Client: This site on YgaV, a putative HTH-type transcriptional regulator from Betaproteobacteria, is rich in leucine, methionine and phenylalanine, with polar groups scattered among them. How does a minibinder cover that greasy surface while satisfying those groups?

The target is: MSSMPQAEQLIEEPIDLDRVSRALQAMAHPLRLKILCMLGEAEEIHVQGIVNLVGSTQSNISQHLSSMREKGVLISRREANHIYYRISDRRTVDLIAMFRDVFCGFAD

The starting binder is: SLTVEQQRQYIAILEMALDALQQLAPSYKQMVEEGGEGPETDLNRAIHNALLAKIAMFKAEIRAQKRELRRMEREAAQ

The two are predicted to dock like this:
């Protein structure tokens, strides 16, 4: 059976519960969670790479990415004709890890 | 050795995680109910079952941590 994460792995000083809340709420959608799992592993991915791996439309993927950016969960950068996304805060990667055994094993 | 304040923060994080899991579970249940036979539906069913197990684990942990917080608060008041 999976064990719960230890408190010491999650508690940070100073803690920002608003950031934690926004991150966990962003993960509460199957498509967004899939995107976040990919970004946790690859650090940074351009939009077309996400579309190819997830299998949804570019418009739908772009809407979810923009929404997560507006909430401060993702940041983006432009390089030539490509927009790249990454998770804005390393601590969000730790939060995703609480669910990793459920969601993040399907990339094969 | 968490402080009382750190214990409260840990519980708050667990409760927010539980809420996120509870929002996800109906989405996967619906995908299974609307899906046909095949590997995609089988995967979504496995995910749904794992979500339910995780929800139960978070609920139990939160209850245990709230009992510990009450114990810590009683000791601090003395």
């Amino acid at each position: 059976m999976s064990s719960m994460p230890q408190a010491e792995q999650l508690i940070e000083e100073p803690i920002d519960l608003d950031r934690v809340s926004r991150a966990l709420q962003a993960m509460a959608h199957p498509l967004r969670l899939k995107i976040l799992c990919m970004l946790g592993e690859a650090e940074e991915i351009h939009v077309q790479g996400i579309v190819n791996l997830v299998g949804s439309t570019q418009s739908n993927i772009s809407q979810h990415l923009s929404s997560m950016r507006e909430k401060g969960v993702l940041i983006s950068r432009r390089e030539a004709n490509h927009i790249y996304y990454r998770i804005s805060d390393r601590r969000t990667v730790d939060l995703i890890a609480m669910f990793r055994d459920v969601f993040c094993g399907f990339a094969d | 050795s968490l402080t009382v304040e750190q214990q409260r923060q840990y519980i708050a994080i667990l409760e927010m995680a539980l809420d996120a899991l509870q929002q996800l579970a109906p989405s996967y249940k619906q995908m299974v109910e609307e899906g046909g036979e095949g590997p995609e539906t089988d995967l979504n069913r496995a995910i749904h079952n794992a979500l339910l197990a995780k929800i139960a684990m978070f609920k139990a942990e939160i209850r245990a941590q709230k009992r510990e917080l009450r114990r810590m608060e009683r000791e601090a008041a003395q």

Consultant: It lays two helices across the site. The structures and binding effects discussed here are model predictions, so experiments might show something different. Each variant is compared with its parent, the best design so far.

Client: Take I13→Y and M16→I, in the binder's first helix. I13 touches target L10 and V20, and M16 touches target V20 and S21.

Consultant: The pair is predicted to be very harmful, and no reliable binding pose emerges. A bulky tyrosine or a branched isoleucine may fit this patch poorly, but their effects cannot be separated.

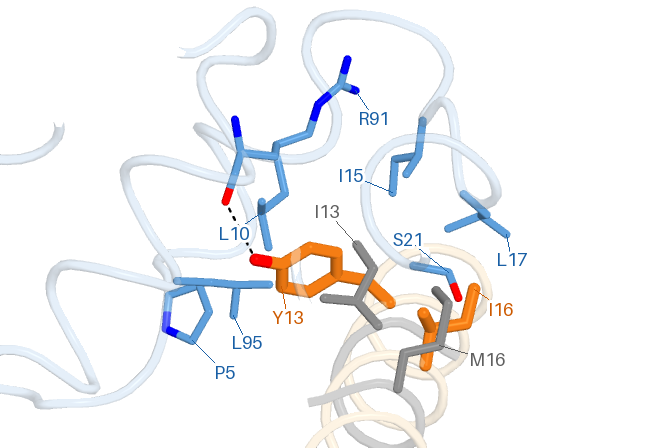
I13→Y and M16→I near target L10, I15 and S21, with old side chains gray, new ones orange and target residues blue. Here and below, any dashes link polar atoms that lie close in one sampled model; the text counts only contacts that most of the models share.

Client: What about A17→G and L21→A? In that same helix, A17 rests against target M98 and F99, and L21 against target F99.

Consultant: These are expected to hurt badly. The binder has no dependable placement, plausibly because both changes remove hydrophobic surface and glycine also loosens the helix.

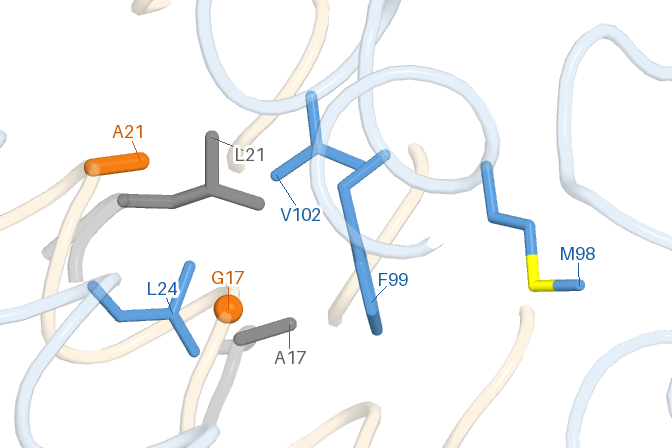
A17→G and L21→A beside target L24, M98, F99 and V102.

Client: And A20→V with D42→E? Binder A20 only grazes target L24 and A28, while D42, in the second helix, has no lasting contact.

Consultant: This variant is predicted to stabilize the complex and becomes the parent. Binder V20 nestles among target L24, M27, A28 and F99, while E42 stays off the interface. Valine probably fills a hollow that alanine leaves open, though neither change appears alone.

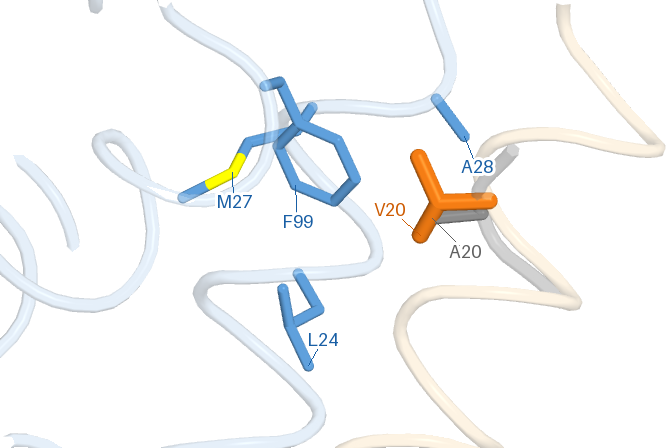
A20→V among target L24, M27, A28 and F99.

Client: Next, L2→F and E61→K. L2, in the binder's opening loop, meets target A7, and E61, in the second helix, meets target M4.

Consultant: By the score, that is far inferior. F2 touches target I11 instead, and K61 stays on target M4. Binder Y10 loses target L10, and binder Q6 its hydrogen bond to target E13, suggesting that this end of the helix is displaced.

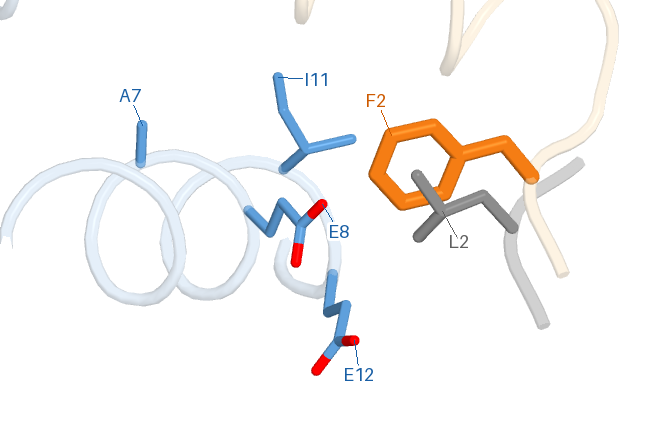
L2→F near target A7, E8, I11 and E12.

Client: How do I47→R and M57→L fare? On the second helix, I47 lies against target F103, and M57 just brushes target S2 and S3.

Consultant: They are predicted to be helpful, and both carry forward. R47 reaches target V102, F103 and F106, L57 meets target M4, and binder Q9 gains a hydrogen bond to the backbone of target E12. Arginine's long stem may supply packing while its charge stays near water, but either change could be responsible.

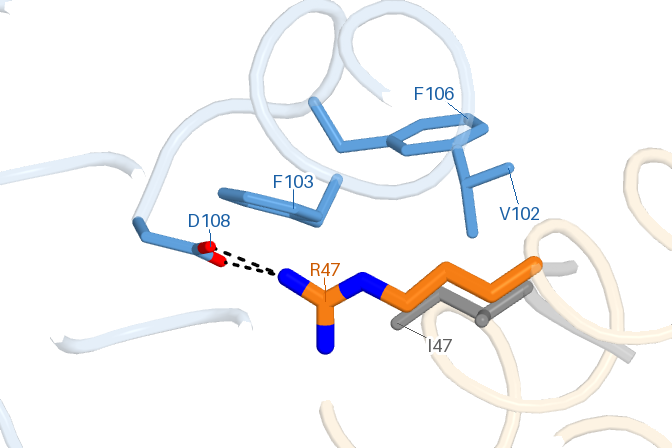
I47→R beside target V102, F103, F106 and D108.

Client: Consider I13→E and L51→S. Binder I13 contacts target L10, and L51, in the second helix, contacts target V102.

Consultant: Together they are predicted to destabilize the complex severely, leaving no trustworthy pose. Putting a charge and a small polar group against greasy partners likely sacrifices packing and makes shedding water costly.

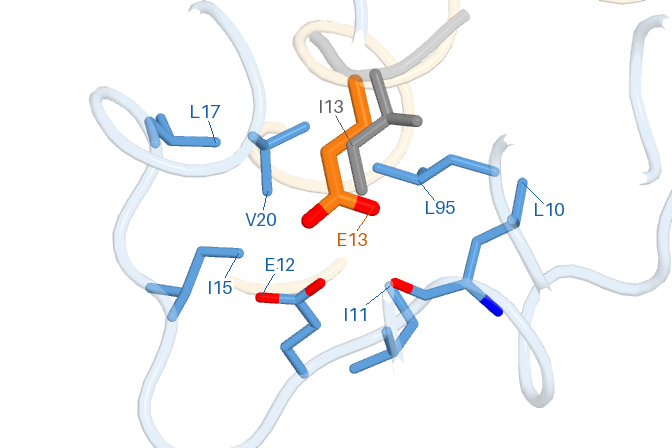
I13→E, overlaid on the parent's pose, near target L10, I15, V20 and L95.

Client: What of N49→E and A53→K? Neither of these second-helix residues keeps any contact with the target.

Consultant: The variant is superior by the score and becomes the parent. Neither new residue engages the target. Binder I13 gains target I15, while A17 loses target F99 and L57 loses its packing on target M4. These contacts don't explain the gain, though opposite charges one turn apart might steady the helix.

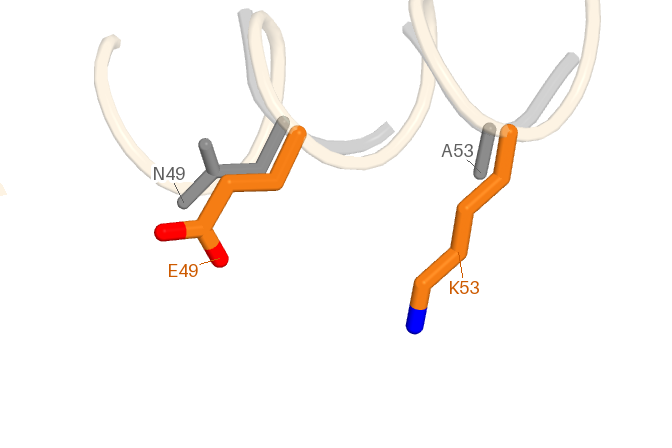
N49→E and A53→K, with no target residue close enough to draw.

Client: Then L43→A and K59→R, also second-helix positions without a steady target partner?

Consultant: They are predicted to be harmless but bring no gain, so the parent stays. Both positions remain off the interface, which may be why they matter little despite some shifted contacts elsewhere.

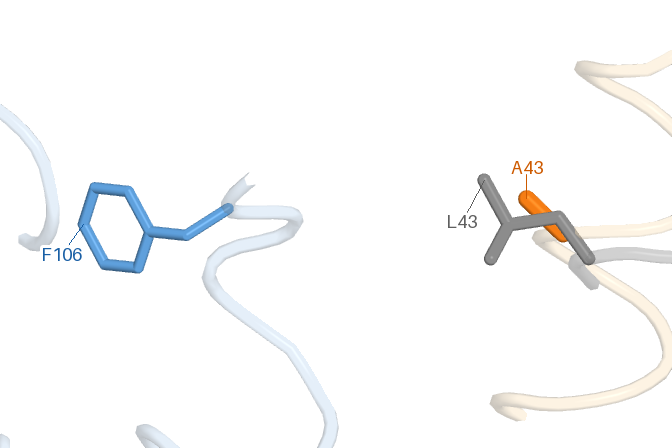
L43→A near target F106.

Client: Suppose V20→K and A50→K. Binder V20 sits among target L24, M27, A28 and F99, and A50 faces target V102.

Consultant: That is expected to hurt greatly, and no convincing complex forms in the prediction. Both lysines would probably push a long, charged side chain into a nonpolar space.

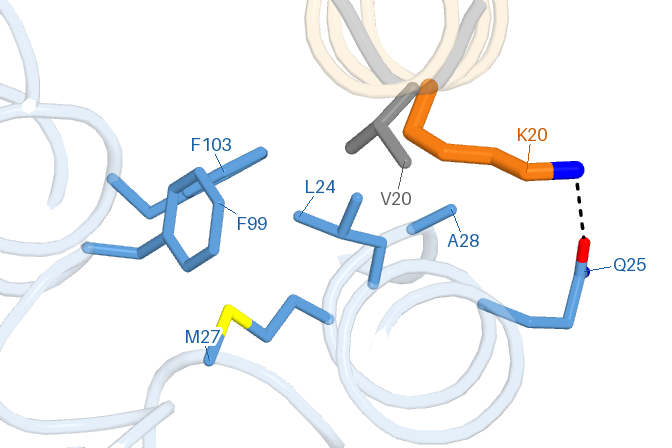
V20→K among target L24, M27, A28 and F99.

Client: And V20→F with L24→H? V20 occupies that same hollow, and the binder's L24 covers target A28, H29, P30 and F103.

Consultant: This one is far inferior by the score, with its pose left uncertain. Phenylalanine may overfill the hollow, and histidine may be too polar to stand in for leucine.

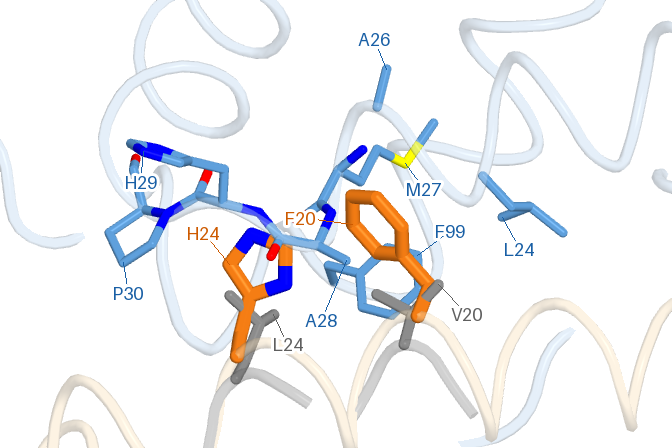
V20→F and L24→H, overlaid on the parent's pose, near target M27, A28, P30 and F99.

Client: How about A17→W and S27→V? Binder A17 touches target M98, and S27, farther along the first helix, touches target P30.

Consultant: They are predicted to be strongly harmful. Without a reliable pose I can only infer a cause, but tryptophan seems too large for a spot where alanine already reaches the target.

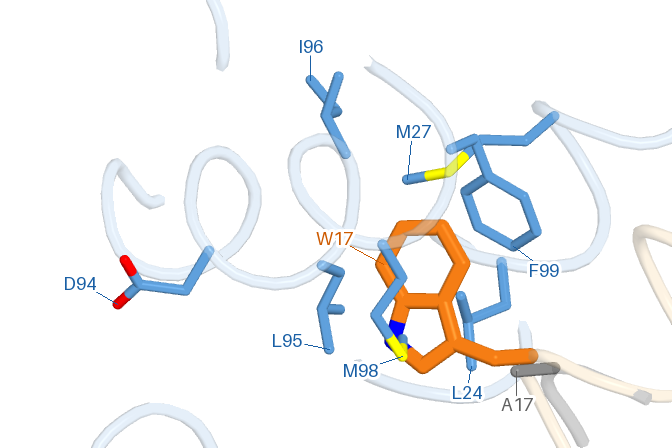
A17→W, overlaid on the parent's pose, near target L24, L95, M98 and F99.

Client: What happens with L43→S and L51→F? Binder L43 has no regular partner, and L51 now leans on target F103.

Consultant: The pair is predicted to destabilize the complex markedly. S43 stays clear, F51 meets target F106 instead of F103, and binder Q6 and Q9 lose their hydrogen bonds to the target. The larger ring may tilt the binder, disturbing its far end.

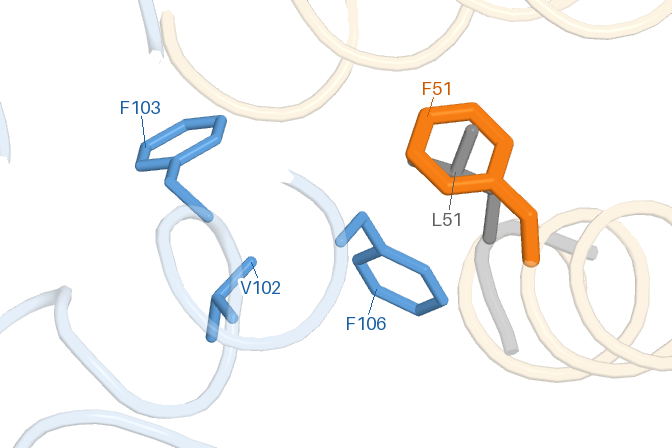
L51→F beside target V102, F103 and F106.

Client: Now I13→Y with L21→F. Binder I13 lies against target L10 and I15, and L21 against target F99.

Consultant: The score makes this far inferior. Y13 contacts target L10, V20 and L95, and F21 contacts target F99 and F103, but hydrogen bonds to target E13 and the M98 backbone disappear. The rings may gain their extra contacts by wedging the partners apart.

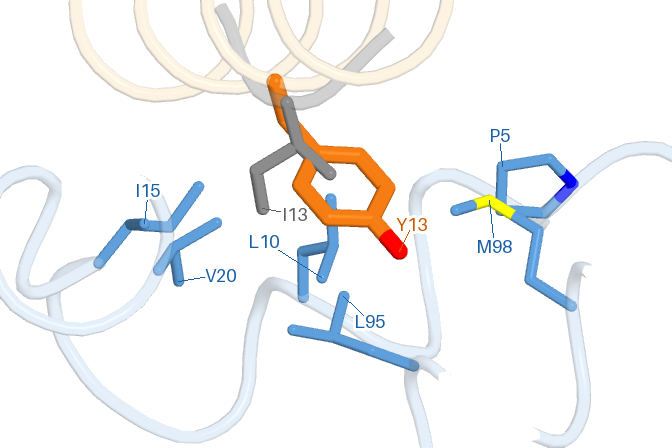
I13→Y among target L10, I15, V20 and L95.

Client: And Y28→W with E61→V? Y28, late in the first helix, touches target P30 and F103, and E61 touches target M4.

Consultant: These are expected to hurt. Both replacements keep the same partners, so the cause is unclear. Binder L51 does lose target F103, perhaps because tryptophan crowds their shared patch.

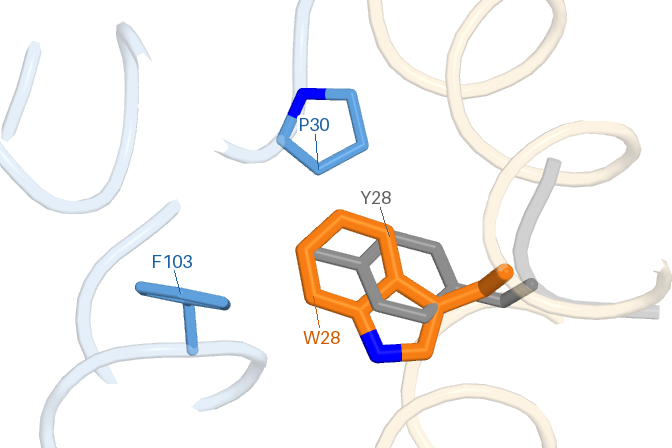
Y28→W beside target P30 and F103.

Client: What about A17→I and L57→F? Binder A17 rests on target M98, while L57 only skims target S3 and M4.

Consultant: The combination is predicted to be very harmful. I17 reaches target L24, F99 and F103, and F57 meets target M4, yet binder Q6 and Q9 lose contacts with target I11, E12 and E13. Added bulk may shift the helix away from that loop.

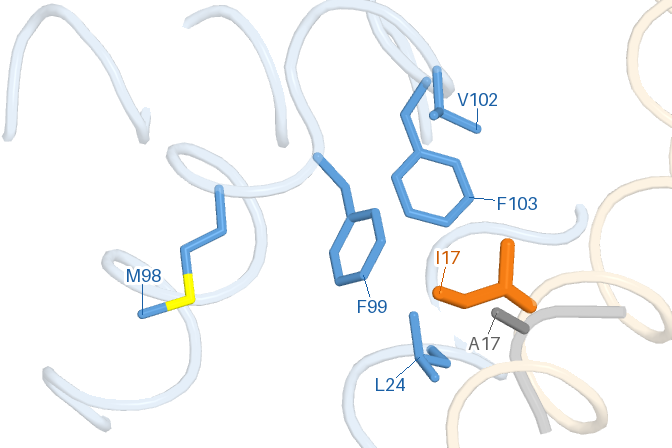
A17→I among target L24, M98, F99 and F103.

Client: Take L21→F and K54→Y. L21 touches target F99. K54, in the second helix, forms a salt bridge with target D101, hydrogen-bonds to the target backbone at S3 and M98, and touches target V102.

Consultant: They are predicted to destabilize the complex greatly. F21 moves to target V102 and F103, while Y54 lies against target S3, V102 and F106 without lysine's polar bonds. The grip on the target's I11 to E13 loop also slips, so the two rings may be changing how the binder sits.

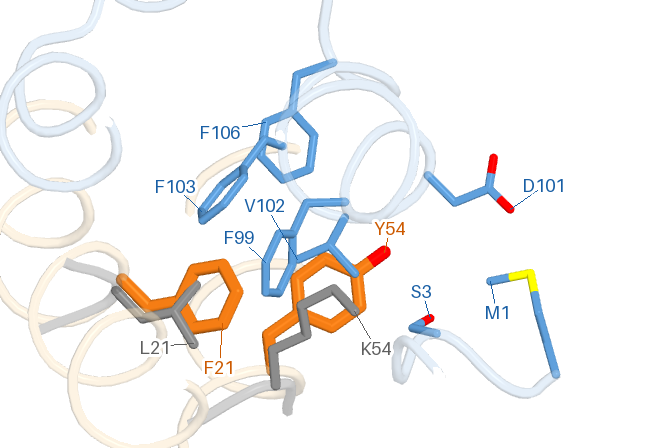
K54→Y and L21→F near target S3, F99, D101, V102 and F103.

Client: And L21→F alongside V20→W? Both old residues touch target F99, and V20 also meets target L24, M27 and A28.

Consultant: That variant is far inferior by the score. W20 keeps valine's partners, adds target L33 and hydrogen-bonds to the backbone of target L24, while F21 stays on target F99. But the same loop contacts vanish, suggesting that the bulk is accommodated at a cost elsewhere.

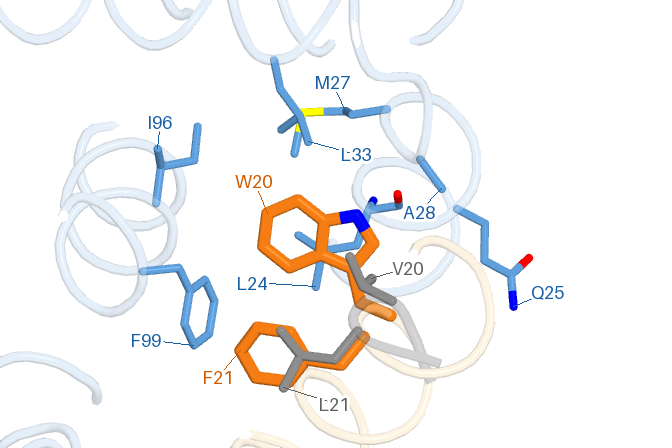
V20→W and L21→F among target L24, M27, A28, L33 and F99.

Client: What of R47→V and K54→E? Binder R47 now hydrogen-bonds to the backbone of target F103, and K54 engages target S3, M98, D101 and V102.

Consultant: The pair is predicted to be harmless, about level with the parent, which stays. V47 touches target F106, and E54 hydrogen-bonds to target S3 and keeps target V102. The salt bridge therefore seems dispensable, or its loss is offset, perhaps by binder I13 gaining target L17 and V20.

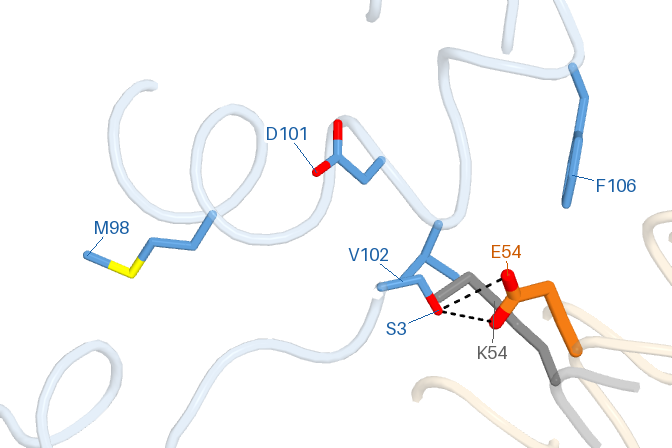
K54→E near target S3, M98, D101 and V102.

Client: How about Y10→M and V20→M? Binder Y10 hydrogen-bonds to the backbone of target P5 and touches target A7 and L10. V20 fills its hollow beside target F99.

Consultant: They are expected to hurt severely, and no credible pose results. Methionine lacks tyrosine's hydroxyl and ring, and at position 20 it may be too long.

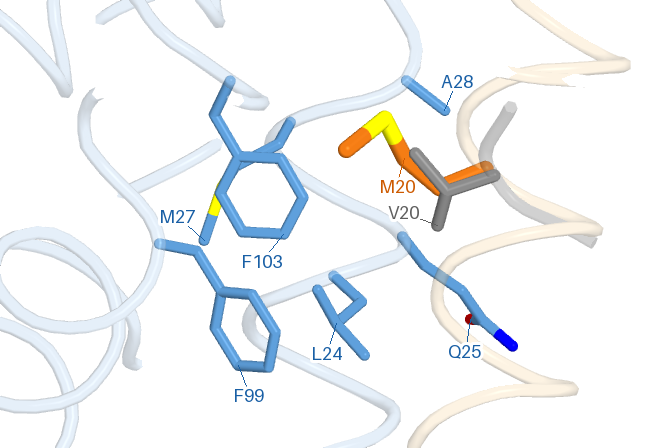
V20→M among target L24, M27, A28 and F99.

Client: Which design comes out best overall?

Consultant: The one carrying A20→V, D42→E, I47→R, M57→L, N49→E and A53→K. It is far superior to the start by the score, and its interface is predicted with confidence.

Its sequence is: SLTVEQQRQYIAILEMALDVLQQLAPSYKQMVEEGGEGPETELNRARHEALLKKIALFKAEIRAQKRELRRMEREAAQ

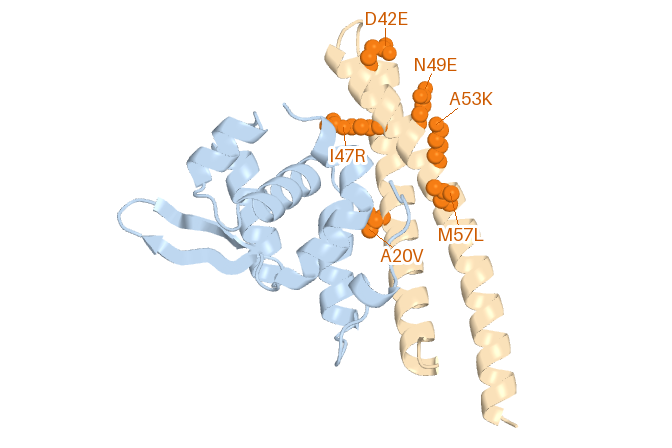
The final complex, with the target pale blue, the binder pale orange and side chains that differ from the start as orange spheres.

Client: So what does this target want from a binder?

Consultant: The predictions favor a closely fitted hydrophobic stripe on the first helix, though paired changes make each position's preference an inference. Binder position 20 suits valine, compact enough for the hollow of target L24, M27, A28 and F99. Around it, they favor alanine at 17 and medium aliphatic side chains at 13, 21 and 24. Binder Y10 and Y28 supply aromatic packing toward either end, while A50 and L51 on the second helix cover target V102 and F103.

Polar residues line the rim. Binder Q6 and Q9 hydrogen-bond to target E13 and E12, and binder D19 and Q23 to target Q25. Binder positions 47 and 54 tolerate at least one joint replacement, and charges suit 49 and 53, away from the target. The predictions disfavor putting charge into the stripe, trimming it away, or enlarging it with rings at 13, 17, 20 or 21, even when the larger residue touches more of the target.